# Side-chain swaps in a minibinder against a cyanobacterial RelE/ParE toxin

Target, a type II toxin-antitoxin system RelE/ParE family toxin from Cyanophyceae: MKYVFHPEALTEYAEAVQYYTGQRVEIAQAFINAIEDTVYRIRESPTRYAVIDDDVRRCMARKFPYGILYTIEQDYILILAVMHCSREPGYWKSRK

Starting binder, 64 residues: MKKTPIELIIKYAEENGISTRLFALFPAAHFARKRGRKLPLSPKTEKAFEELQKYLKKEIKKQQ

Modelled complex:
């Protein structure tokens, strides 16, 4: 199933990558791999992961404190957020 | 209003249809260089990053 990132989710992704690059470039690479794995798992089985609010689902990244929030549209997956676990629940609701 | 490097990288990716995987490597490579580090990239990805760097130089110069 094809997918699209919401513009604000792309910003969050890039900001997270910048953060981990500031620690160590190897960690940033591992983070990118973890996000790619998470998106792959969502695309493989879009309905496998629990609905957390309304029609929004969350799949947790492995090894990093991030969740990918998404909706299943008619013929694509919309990635709403690359959410750090410490963020306020529901901040992403305006993106729907 | 001046766009940040991240905002310019996103604009570039949208305008050029850059895949999300390639897009994610751009801020890593860009900010690693600012810290004096080199992120290992495939030859194809290095070429794509060189094109981004040309774009960033041009856009940042316009904002000055």
């Amino acid at each position: 199933m094809k997918y699209v990132f919401h513009p604000e989710a792309l910003t969050e992704y890039a900001e997270a990558v910048q953060y981990y690059t500031g620690q160590r470039v190897e960690i940033a690479q591992a983070f990118i791999n973890a996000i790619e794995d998470t998106v792959y798992r969502i695309r493989e089985s879009p309905t496998r992961y629990a609905v957390i609010d309304d029609d929004v689902r969350r799949c947790m990244a492995r090894k990093f404190p991030y969740g990918i929030l998404y909706t299943i549209e008619q013929d694509y997956i919309l990635i709403l957020a690359v959410m750090h676990c410490s963020r306020e629940p529901g901040y992403w609701k305006s993106r729907k | 209003m001046k766009k940040t490097p991240i905002e310019l990288i996103i604009k570039y990716a949208e305008e050029n249809g850059i895949s999300t995987r390639l897009f994610a490597l751009f801020p890593a490579a860009h900010f690693a260089r600012k810290r004096g580090r080199k992120l290992p990239l495939s030859p194809k990805t290095e070429k794509a990053f060189e094109e981004l760097q040309k774009y960033l130089k041009k856009e940042i110069k316009k904002q000055q």

The site was a largely helical face of the toxin. Binder helix 1 rested I6 and I10 on target L10, T11, A14 and E15. Helix 2 ran from target F5, Y13 and E36 past V17 and I32 to Q18 and G22, and the following loop reached target V25 and E26.

All structures and outcomes here were computed, and none was tested experimentally. Each variant was made from, and compared with, the incumbent, the best design up to that point. Swap positions refer to the binder.

## F to I at position 23, F to Y at position 31

This variant was a far poorer predicted binder than the starting design. In helix 2, binder F23 had rested on target L10, and binder F31 on target Q18. The swaps removed one ring and added a hydroxyl to the other, but the variant could not be placed reliably, so neither could be blamed individually.

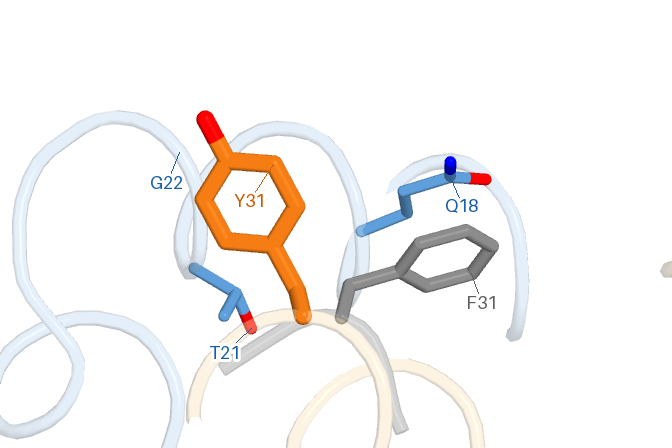
F to Y at position 31 near target Q18, T21 and G22, with the old side chain gray, the new one orange and target residues blue. Each close-up shows one of several predicted models, with close polar atoms joined by dashes; the text follows the consensus of the predictions, so the two can differ.

## A to Y at position 24, R to Y at position 35

The two tyrosines made a much poorer predicted binder, with no dependable pose. Binder A24 had fitted against target Y13 and I32, where a large ring may have lacked room. Binder R35, further along helix 2, had hydrogen-bonded to the backbone of target G22.

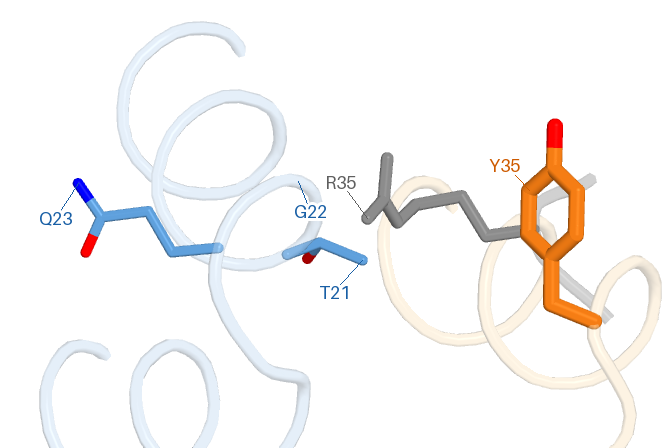
R to Y at position 35, overlaid on the incumbent's pose, near target T21, G22 and Q23.

## A to V at position 28, R to F at position 37

The result was again a far poorer predicted binder, and its placement was uncertain. Binder A28 had only grazed target V17, T21 and I32, while R37 in the loop had touched target V25 and formed a salt bridge with E26. Valine might have crowded the helix contact, and phenylalanine could not pair with a charge.

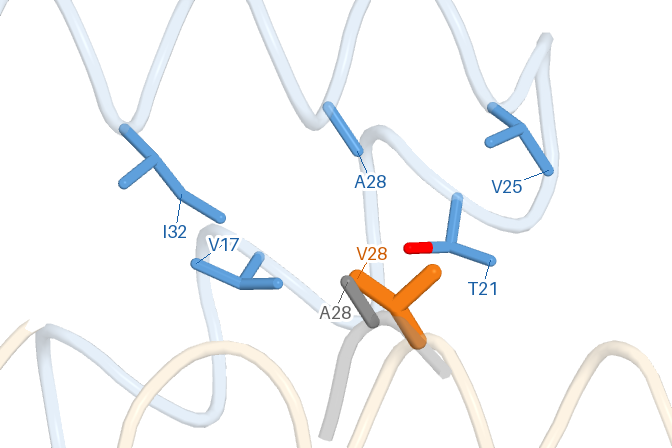
A to V at position 28, with target V17, T21, V25, A28 and I32.

## E to R at position 14

This single swap gave a better predicted binder, which became the incumbent. Binder E14 in helix 1 had brushed target L10, and the arginine just reached target P7. Binder R37 meanwhile lost both its contact with target V25 and its salt bridge to E26. The contacts did not explain the gain, although they showed that the salt bridge was dispensable in this design.

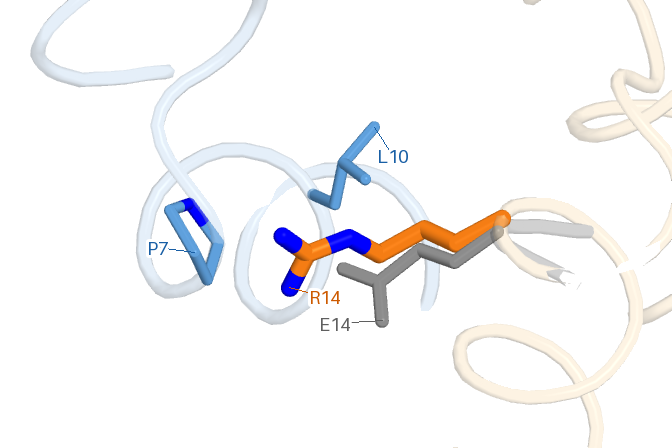
E to R at position 14, beside target P7 and L10.

## F to Y at position 23, F to H at position 31

Against the new incumbent, this variant was a far poorer predicted binder. Both phenylalanines, which had lain on target L10 and Q18 respectively, became more polar rings. Such rings cost more to remove from water, a possible explanation, but no trustworthy pose emerged to confirm it.

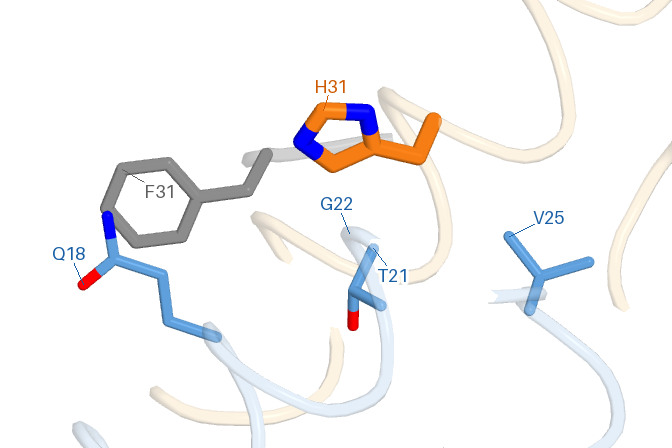
F to H at position 31, overlaid on the incumbent's pose, near target Q18, T21, G22 and V25.

## A to Y at position 24, A to T at position 32

A much poorer predicted binder resulted, without a well-defined pose. Binder A32 in helix 2 had made only faint contact with target T21 and V25. Tyrosine at 24 had now fared badly with two different partner swaps, suggesting that the space against target Y13 and I32 was tight.

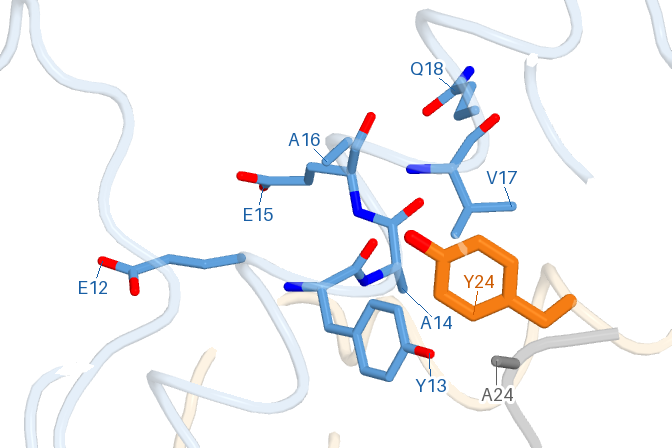
A to Y at position 24, overlaid on the incumbent's pose, with target residues E12 to Q18.

## I to M at position 6

Methionine alone made the design a far poorer predicted binder. In the incumbent, I6 in helix 1 had covered target A14, E15 and Q18; M6 kept only A14 and Q18. Binder I10 also lost target L10, and new contacts from binder F23 to target A14 and binder L39 to target V25 did not compensate. Branched isoleucine probably seated helix 1 better than flexible methionine.

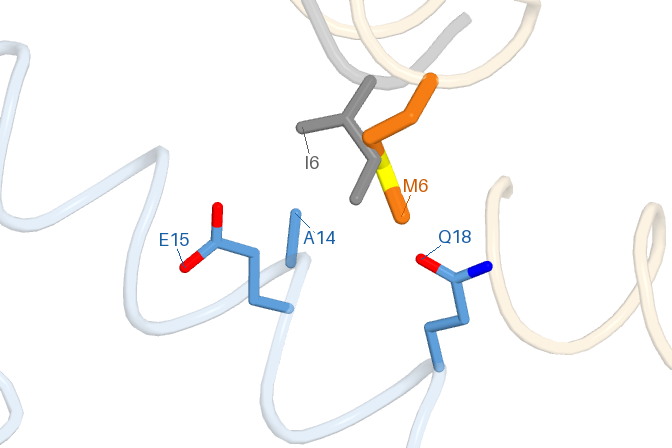
I to M at position 6, against target A14, E15 and Q18.

## R to V at position 21, F to L at position 23

This pair yielded a far poorer predicted binder that could not be positioned with confidence. Binder R21 in helix 2 had lain against target E36, so valine removed a positive charge beside an acid. Leucine kept position 23 hydrophobic but offered target L10 no flat ring. Either loss could have mattered.

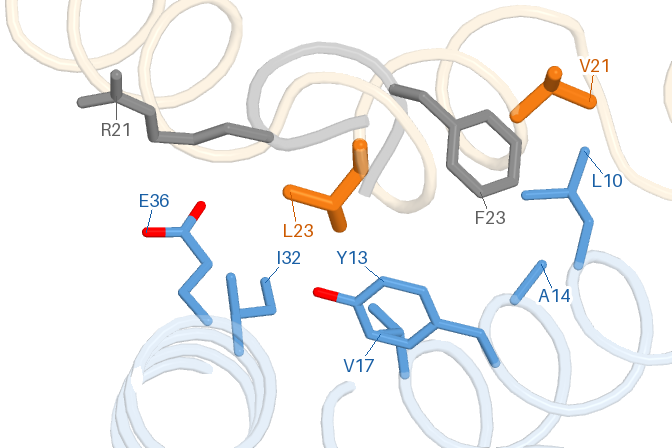
R to V at position 21 and F to L at position 23, with target L10, Y13, A14, V17, I32 and E36.

## A to Q at position 24, L to M at position 25

The variant was a much poorer predicted binder, and its pose was unreliable. Binder L25 had scarcely contacted target I32, making methionine seem the milder change. Glutamine added length and polarity where binder A24 had met target Y13 and I32, again suggesting limited room.

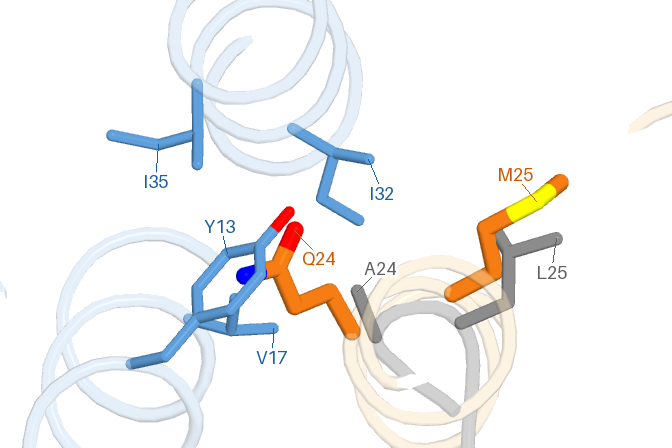
A to Q at position 24 and L to M at position 25, overlaid on the incumbent's pose, near target Y13, V17, I32 and I35.

## I to H at position 6, F to S at position 31

These swaps produced a far poorer predicted binder with no credible pose. Binder I6 and F31 had both touched target Q18, and I6 had also covered target A14 and E15. Polar replacements presumably weakened packing from both helices at once.

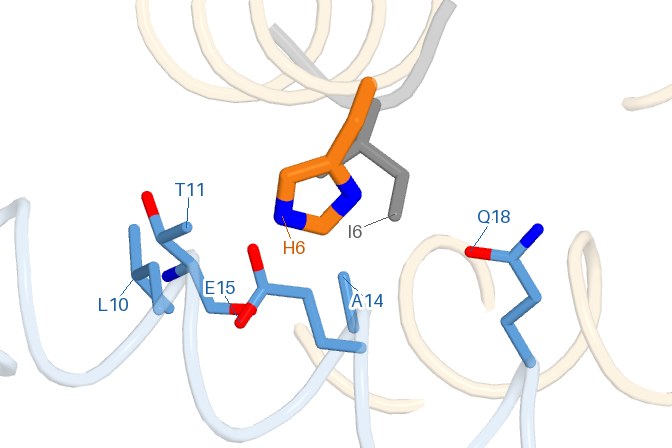
I to H at position 6, overlaid on the incumbent's pose, with target L10, T11, A14, E15 and Q18.

## F to T at position 31, A to E at position 32

This variant, too, was a far poorer predicted binder. Binder T31 and E32 both settled on target T21, and position 31 no longer packed against target Q18. Binder T20 lost target Y13 but gained hydrogen bonds to target Y3 and E36, while binder R21 gained one to target N33. These bonds apparently could not offset the missing ring, the added charge, or both.

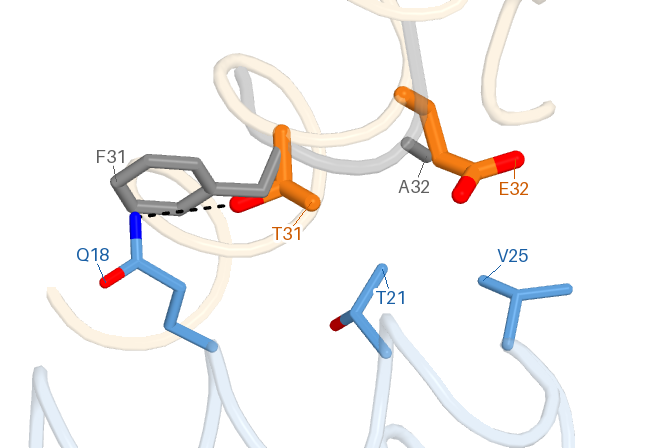
F to T at position 31 and A to E at position 32, near target Q18, T21 and V25.

## A to V at position 24, P to V at position 40

The two valines gave a much poorer predicted binder, whose position remained unresolved. Binder P40 in the loop had only skimmed target Q29, though it may have stiffened the chain. Even a modest enlargement of binder A24, facing target Y13 and I32, had now accompanied a large decline, but that position was never changed alone.

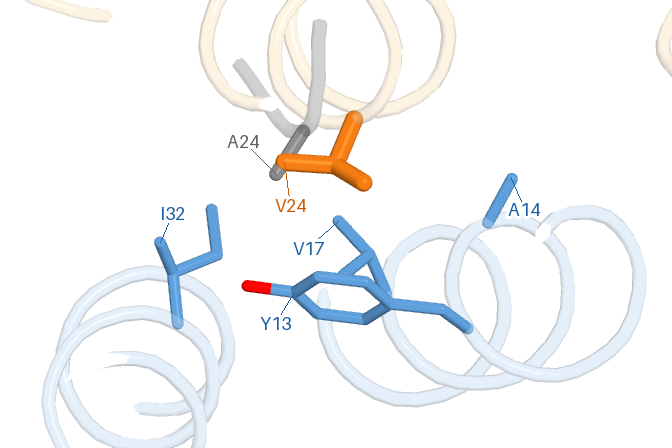
A to V at position 24, with target Y13, A14, V17 and I32.

## L to F at position 25, R to Q at position 35

As a predicted binder, this variant was about level with the incumbent, which was retained. Binder F25 pressed more fully on target I32 than leucine had, whereas Q35 only grazed target T21 and G22, having loosened the arginine's contact with G22. Binder R37 and L39 both picked up target V25. The gains and losses may have cancelled, or each may have mattered little.

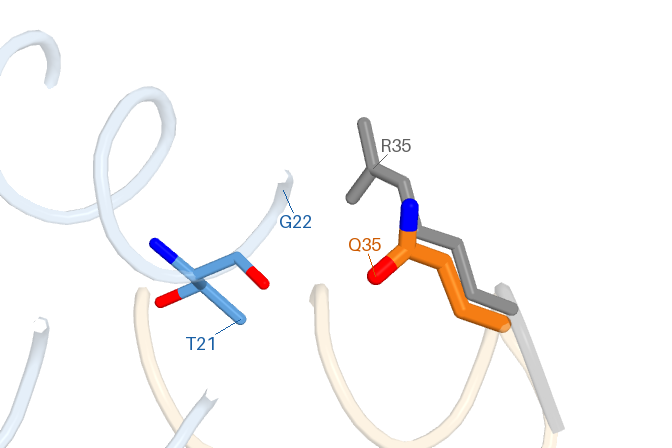
R to Q at position 35, beside target T21 and G22.

## T to S at position 20, L to N at position 25

Together these made a better predicted binder, and both were carried forward. Binder T20 in helix 2 had lain on target F5 and Y13; S20 lay on Y3 and F5 and hydrogen-bonded to target Y3 and E36. Binder R21 gained a hydrogen bond to target N33, and binder F23 extended to target Y13 and A14. Binder N25, like leucine, hardly touched target I32.

Dropping threonine's methyl group may have let the helix settle closer, although neither swap was isolated. The same hydrogen bonds had appeared in the much poorer T31/E32 variant, so they were not sufficient by themselves.

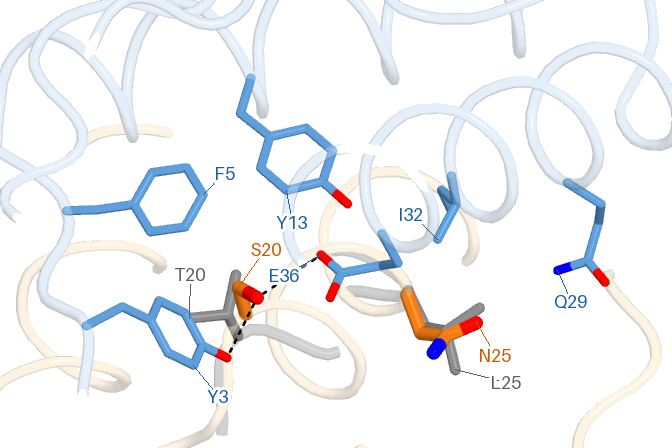
T to S at position 20 and L to N at position 25, with target Y3, F5, Y13, Q29, I32 and E36.

## F to Y at position 23, F to W at position 31

The enlarged rings gave a far poorer predicted binder. Binder Y23 kept target L10 and hydrogen-bonded to its backbone, but lost the phenylalanine's contacts with target Y13 and A14. Binder W31 still rested on target Q18. Elsewhere, binder I6 lost target A14 and E15, and binder P27 lost target V17, suggesting that the extra bulk had pushed the helices away.

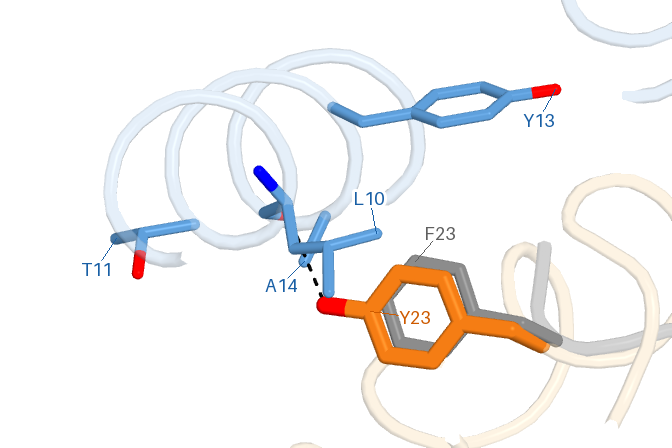
F to Y at position 23, near target L10, T11, Y13 and A14.

## N to L at position 25, P to I at position 27

This variant was a better predicted binder and replaced the incumbent. The restored binder L25 remained at the fringe of target I32, and I27 lay on target A14 and V17, as proline had. Binder R21 added a backbone hydrogen bond to target E36, while binder F23 lost target Y13. Isoleucine may have filled the hydrophobic patch better or regularized helix 2, since proline lacks a backbone NH. The returning leucine could also have contributed.

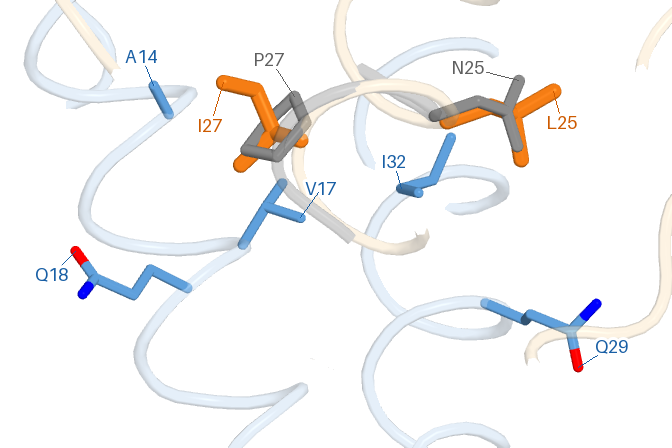
N to L at position 25 and P to I at position 27, with target A14, V17, Q18, Q29 and I32.

## The final design and what the target favors

The best design overall was this last variant: MKKTPIELIIKYARENGISSRLFALFIAAHFARKRGRKLPLSPKTEKAFEELQKYLKKEIKKQQ

It carried E to R at position 14, T to S at position 20 and P to I at position 27. It was a far better predicted binder than the starting design, with a confidently modelled interface.

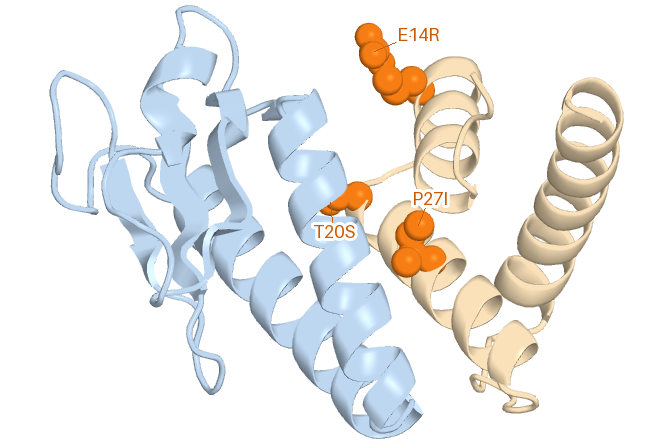
The final complex, with the target pale blue, the binder pale orange and side chains that differ from the start as orange spheres.

The predictions favored a close-fitting hydrophobic core: binder I6 on target A14 and E15, I10 on target L10 and T11, F23 on target L10 and A14, A24 on target Y13 and I32, I27 on target A14 and V17, and F31 on target Q18. At one end they favored a small hydroxyl side chain at binder position 20, bonding to target Y3 and E36, with binder R21 reaching target N33 and E36. At the other, binder R35 met the backbone of target G22 and binder L39 covered target V25 and Q29. Arginine was preferred to glutamate at binder position 14 for unclear reasons, while position 25 tolerated varied side chains.

The predictions argued against replacing binder I6, enlarging A24, or exchanging F23 or F31, even for other aromatics. Only the case of methionine at position 6 rested on a single swap; the rest came from pairs. Added hydrogen bonds did not rescue variants that disturbed this core.